# Shaping a minibinder for a Corallococcus FHA domain-containing protein

The target was an FHA domain-containing protein from Corallococcus, or possibly one domain of it. Its binding site consisted of a helix face with neighboring strand and loop residues.

Target sequence: MESRSSSVHTGSLPRESVRDVLQSLRPGVKACFEKAAARYPGPQKVTVAFTLQGQGTSGFIEDEEIIDSSIPDPWFQACFVEVLHSATFSAPSGGTVRITYPFVYQPNPDAGT

Starting minibinder, 66 residues: MSREERRRELARIKRRTRLRLYYLLKELEKMMRKVKSEEEARKVLRWVRRLLRLILEAYLEDVAEV

Predicted starting complex, target first:
Amino acid sequence: MESRSSSVHTGSLPRESVRDVLQSLRPGVKACFEKAAARYPGPQKVTVAFTLQGQGTSGFIEDEEIIDSSIPDPWFQACFVEVLHSATFSAPSGGTVRITYPFVYQPNPDAGT
Amino acid sequence: MSREERRRELARIKRRTRLRLYYLLKELEKMMRKVKSEEEARKVLRWVRRLLRLILEAYLEDVAEV
Repeated sequence: MESRSSSVHTGSLPRESVRDVLQSLRPGVKACFEKAAARYPGPQKVTVAFTLQGQGTSGFIEDEEIIDSSIPDPWFQACFVEVLHSATFSAPSGGTVRITYPFVYQPNPDAGT
Repeated sequence: MSREERRRELARIKRRTRLRLYYLLKELEKMMRKVKSEEEARKVLRWVRRLLRLILEAYLEDVAEV
């Protein structure tokens, strides 16, 4: 029986499936940005990192963290991570996967439609 | 609300509270690295006290509604 280091990420998942799940979180993360908008006006960017670990056919987020945030506010950052934690993915094949993803917020998102 | 739903909601409240505390500490570390005077240190202390009070109040309100 061998123990595994959590820093070794040998799994894989279709990039499109990951993007689709993260994009489905947009209403939730938008709410976090809107709560902070009065104090932090203008465009914002938050980069998150997390590990996906399979359990049956589903993948679950572990070790989630904001690695870069244009908003240095603990209330906002906790809101953001809570939304991220609500997501469920397909199980990665071959092990775990480490994902890094930037969320971009624009205060006027309807331009050009 | 079922007993299982209540348990899940309490778990969410606890996780939210832990995340707020975690990022409060991370921001505090950043602020303390920049402190150069006793006046700045007192401002950081007031900020921390205010946020801890808000986090506690939010926790107690959330738990009371479950």

Every structure and binding outcome described here was computed, not measured.

The binder's first helix made most of the starting contacts, laying L19 and Y23 across a largely nonpolar target patch around A78 and V81. Its second helix covered the target's P74 and W75. Each set of changes was applied to the best sequence so far, called the working design, and compared with it.

## The H85 edge and other starting contacts

The first design, R15H/Y22K/L51T, was strongly disfavored by the calculation. Binder R15 and Y22 had hydrogen-bonded to the target's H85 and E65, respectively, while L51 rested on target P74. The altered binder could not be placed reliably, leaving its new contacts unknown.

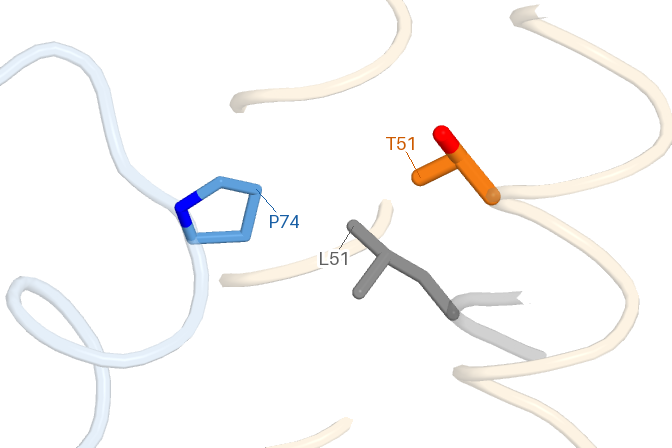
L51T beside target P74, with the old side chain gray, the new one orange and the target blue. These views use one predicted model apiece and draw its polar contacts as dashes; the text goes by what most predictions agree on, which may be fewer bonds.

With R15L/A58V, predicted affinity decreased sharply, and no dependable complex emerged. Leucine could not supply arginine's hydrogen bond to target H85, while valine added bulk where alanine had met target W75. Either might have mattered.

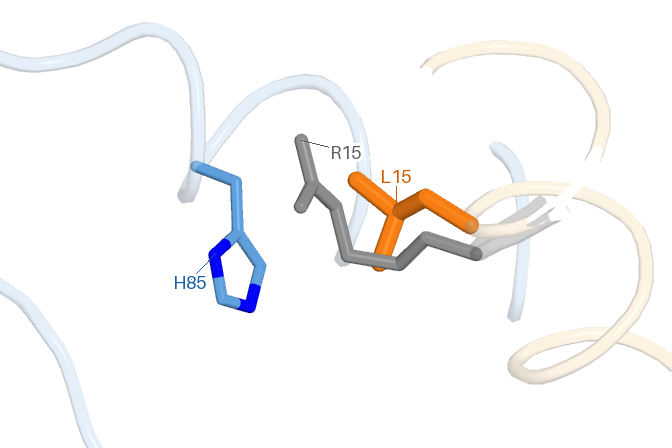
R15L beside target H85.

R12L/R15A/E27D was predicted to destabilize the complex severely. Binder R12 had only grazed target E82, but R15 had engaged H85, and E27 had lain against the target's P72 and P74. Shortening those last two side chains may have removed support, though the new arrangement was uncertain.

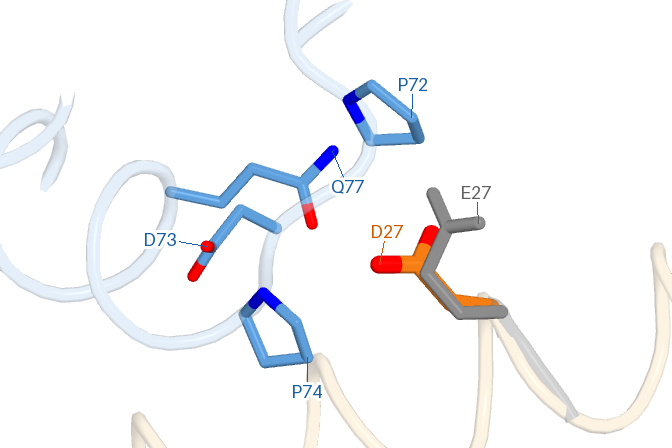
E27D near target P72, P74 and Q77.

R15T/R16K/Y23S greatly diminished predicted binding, so the starting sequence remained the working design. The changes reached the contact with target H85, the salt bridge to E82, and the tyrosine spanning target I66, P74, Q77 and V81. Serine could hardly cover that surface, but no trustworthy model was available to confirm this.

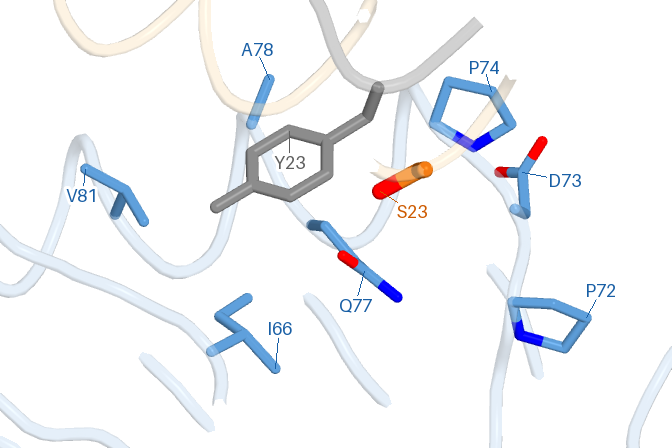
Y23S facing target I66, P74, Q77 and V81.

## The second helix and target W75

L54E/I55M was predicted to stabilize the complex and became the working design. Both original side chains had leaned on target W75. Flexible, nonpolar M55 kept that contact, while E54 only brushed the ring. Elsewhere, binder R15 stopped resting on target H85, Y23 lost its hydrogen bond to the target's I66 backbone, and K26 lost its salt bridge to target E65. These contacts did not explain the gain.

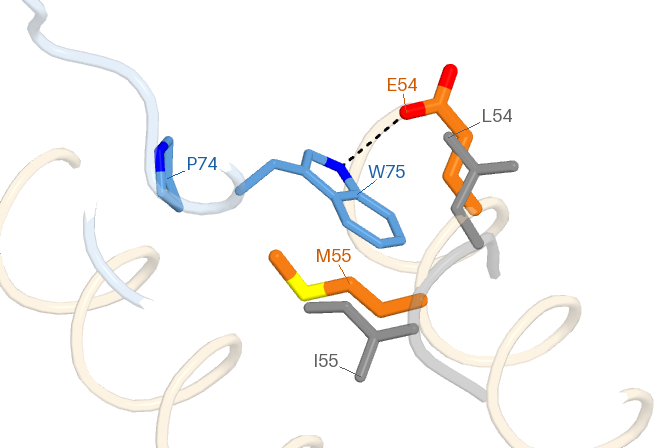
L54E/I55M beside target P74 and W75.

## The central patch

The calculation heavily disfavored Y23L/L24V and found no reliable binding arrangement. Binder Y23 had covered the target's I66, P74, Q77 and V81, with L24 also meeting P74. Both replacements were hydrophobic but smaller, suggesting that nonpolar character alone was insufficient.

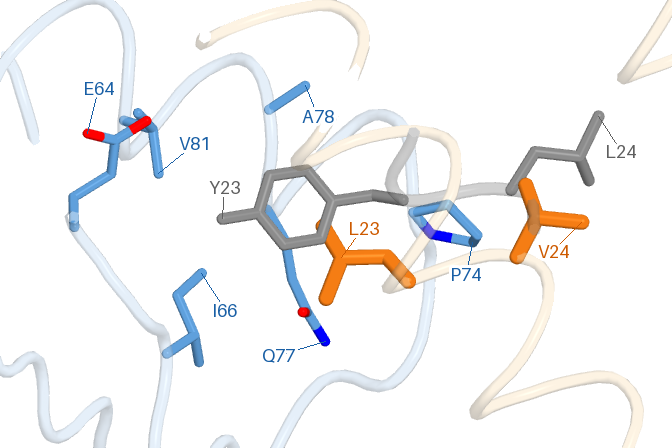
Y23L/L24V near target I66, P74 and V81.

Y23L/M55F also brought a large decrease in predicted affinity. It removed the same central ring and put a rigid one where methionine had adjoined target W75. The binder's placement became uncertain, and Y23L, shared with the previous design, was a plausible but unproven cause.

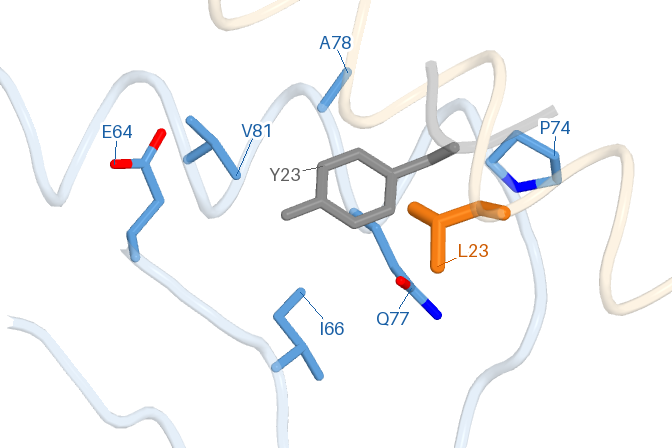
Y23L opposite target I66, P74, Q77 and V81.

L19I/E27V was predicted to diminish binding substantially, leaving no credible complex. Binder L19 had nestled against target A78, V81 and E82, and E27 had by now added a hydrogen bond to target Q77. Valine could not make that bond, and both replacements branch near the backbone, which tends to suit helices less well.

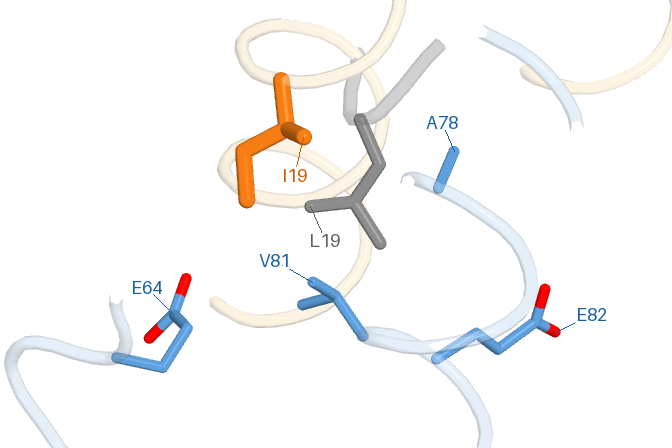
L19I beside target A78, V81 and E82.

## The loops at E64 and P72

With Y22K/M31R/V35A, predicted affinity increased, and all three changes were carried forward. None of these positions had been in steady contact with the target in the working design. K22 now formed a salt bridge with target E64 and a hydrogen bond to its backbone, while R31 hydrogen-bonded to the backbone of target P72. A35, in a binder loop, made no lasting contact.

The long, positive side chains plausibly secured the rim of the site. A potentially repulsive approach between binder R50 and target R39 also disappeared, so the credit could not be divided.

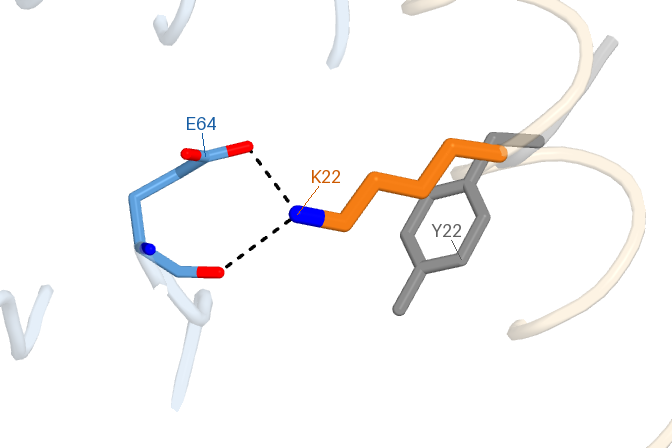
Y22K beside target E64.

L19H/K22G was strongly disfavored by the calculation, and its contacts could not be established. Glycine removed the side chain that had reached target E64 and may have loosened the helix. Histidine brought a polar ring to leucine's place against target A78 and V81.

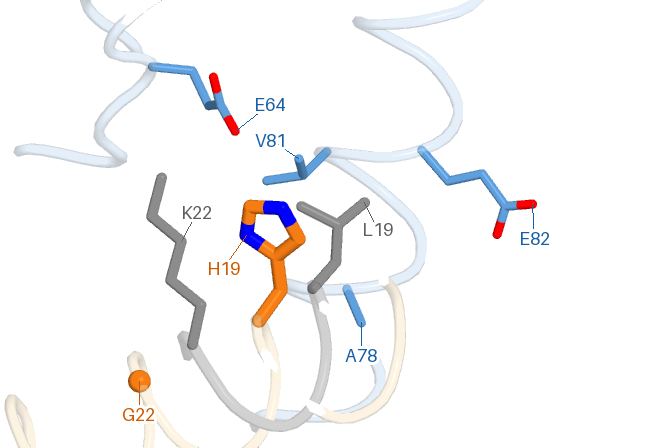
L19H/K22G near target E64, A78, V81 and E82.

## Along the target helix

For Y23F/L24Y, predicted affinity decreased steeply. F23 kept tyrosine's target neighbors and added A78, but Y24 only skimmed P74, where leucine had sat firmly. Binder E27 lost its contact with target P72 and its hydrogen bond to Q77, and R31 lost its bond to P72. The missing hydroxyl at 23 or the extra bulk at 24 may have shifted this end of the interface.

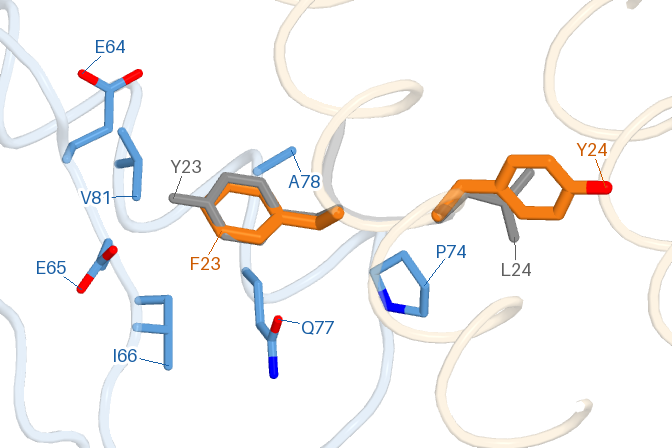
Y23F/L24Y facing target I66, P74, Q77 and A78.

A58V/L60R left predicted affinity essentially unchanged and was not kept. Valine met target W75 as alanine had, and position 60 made no steady contact either way. This tolerance hinted that R15L had been the costlier half of R15L/A58V, although the surrounding sequence differed.

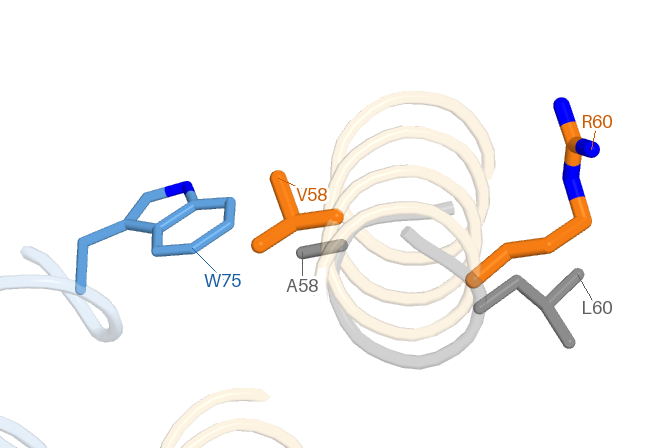
A58V/L60R with target W75.

L19F/Y23R was predicted to destabilize the complex greatly. Both original residues had touched target V81 in the central patch. Enlarging one and giving the other a charge probably spoiled the fit, though the resulting structure was too uncertain to show how.

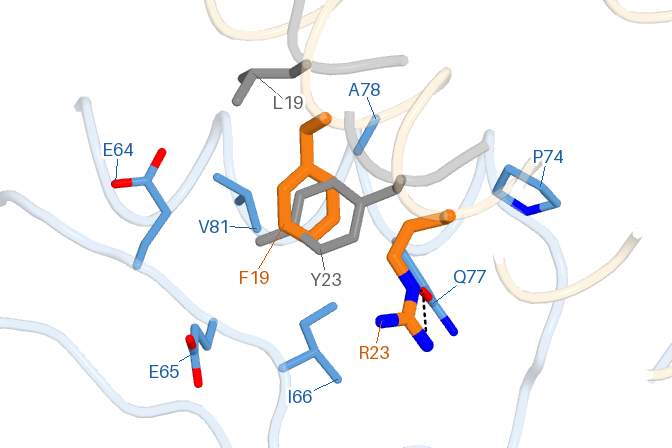
L19F/Y23R near target I66, P74, A78 and V81.

The calculation likewise strongly disfavored L19R/Y23A/M55Q, with no clear placement for the binder. The changes introduced charge by target A78 and V81, removed the ring over P74, and made the partner of target W75 more polar. Together they presumably sacrificed much of the hydrophobic contact.

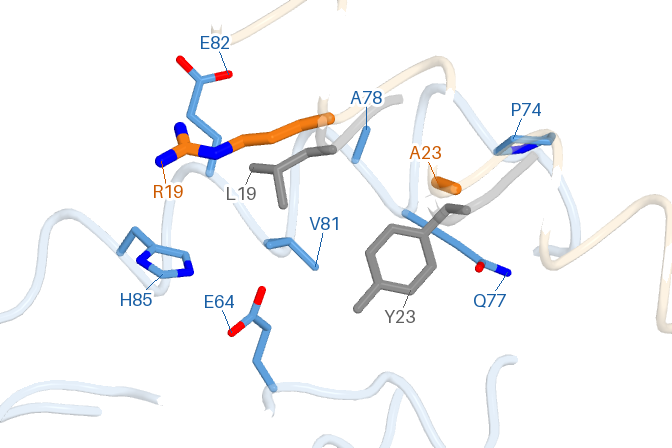
L19R/Y23A opposite target P74, A78, V81 and E82.

## Around E82 and H85

R12Q/R15F was predicted to boost binding and became the working design. Binder R12 had just grazed target E82, whereas Q12 hydrogen-bonded to it. R15 had no steady contact left, but F15 settled against target H85. A broad nonpolar ring can lie well against histidine, so either new interaction might have contributed.

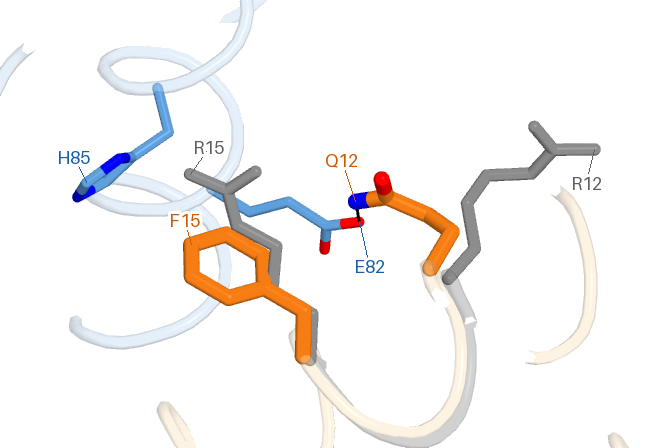
R12Q/R15F beside target E82 and H85.

## Across both binder helices

R20V/K22N/A58D produced a large decrease in predicted affinity and no interpretable complex. Binder R20 had stretched along target W75 and A78, K22 had paired with target E64, and A58 had adjoined W75. Shorter reach, a lost salt bridge and a charge beside tryptophan were all possible costs.

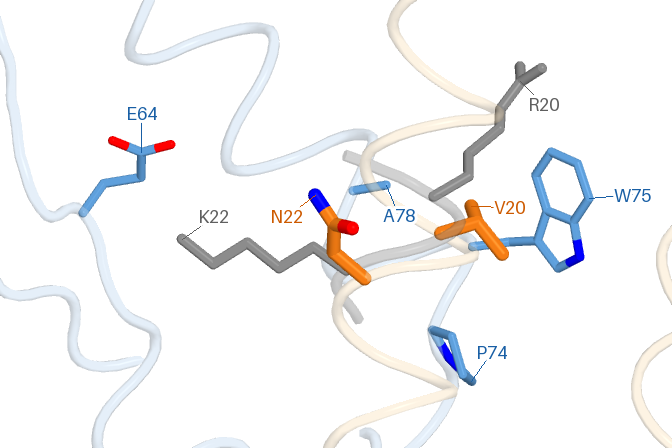
R20V/K22N near target E64, W75 and A78.

F15M/L19F/E27D was predicted to diminish binding sharply. M15 left target H85 and only brushed E82, while F19 kept leucine's contacts and added H85. Binder Y23 also gained target A78. However, the shorter D27 retained only target P74, losing P72 and Q77, and binder R31 lost its backbone bond to P72. Extra contact in the middle apparently did not offset losses at the edges.

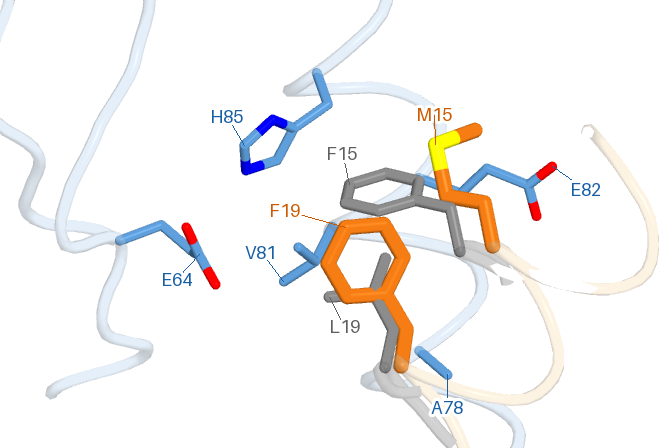
F15M/L19F beside target A78, V81, E82 and H85.

Q12R/M55I, which restored two starting residues, was disfavored by the calculation. Arginine lost glutamine's hydrogen bond to target E82 and found no steady partner, despite its complementary charge. Isoleucine still met target W75. The contacts pointed toward position 12, though a subtler difference in fit at 55 remained possible.

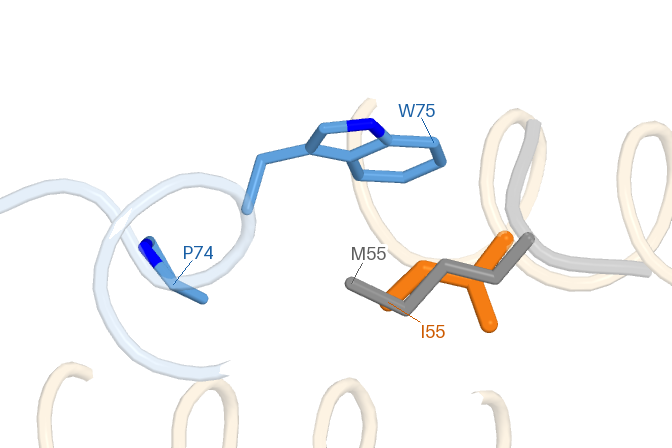
M55I beside target P74 and W75.

L19M/Y23S/L51W was predicted to destabilize the complex severely, and the new contacts were unresolved. The design altered both residues over the central patch and put a bulky tryptophan where leucine had fitted against target P74 and W75. Lost coverage and crowding were both plausible.

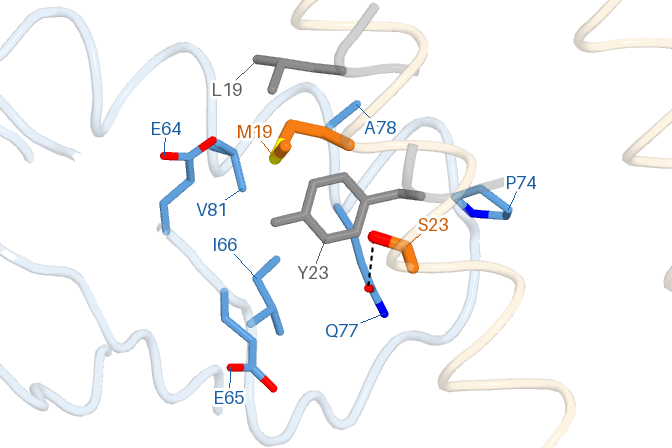
L19M/Y23S facing target I66, P74, A78 and V81.

## The whole interface

The best design overall combined L54E/I55M, Y22K/M31R/V35A and R12Q/R15F. The calculation strongly favored it over the starting sequence and modelled its interface with confidence.

Final sequence: MSREERRRELAQIKFRTRLRLKYLLKELEKRMRKAKSEEEARKVLRWVRRLLREMLEAYLEDVAEV

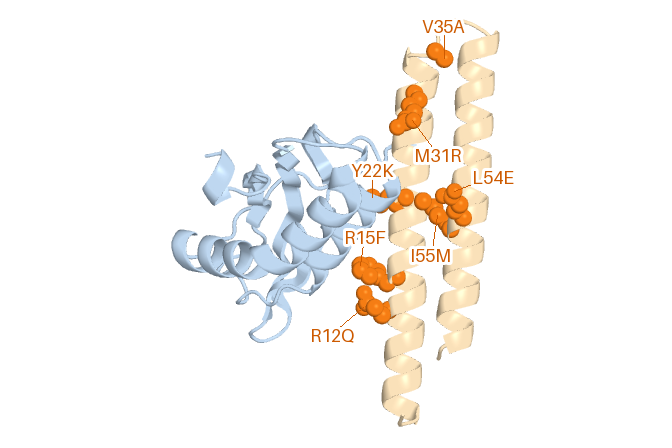
The final complex, with the target pale blue, the binder pale orange and side chains that differ from the start as orange spheres.

The predictions favored a center built on binder L19 and Y23, with leucine against target A78 and V81 and tyrosine spanning I66, P74, Q77 and V81. Beside it, binder L24, W47, L51, M55 and A58 gave the target's P74 and W75 a nonpolar cover, helped by the long side chain of R20.

Around the rim, they favored a phenylalanine at binder position 15 for target H85, along with polar side chains of suitable reach. Binder Q12 and R16 engaged target E82, positive K22 paired with target E64, E27 bonded to target Q77, and R31 reached the backbone of target P72.

The predictions argued against shrinking or charging the central pair, shortening E27, or trading rim hydrogen bonds for more bulk in the middle. Every design that altered L19, Y23 or E27 was strongly disfavored, even with conservative replacements. Because changes always came in groups, that repeated pattern is firmer guidance than the verdict on any one substitution.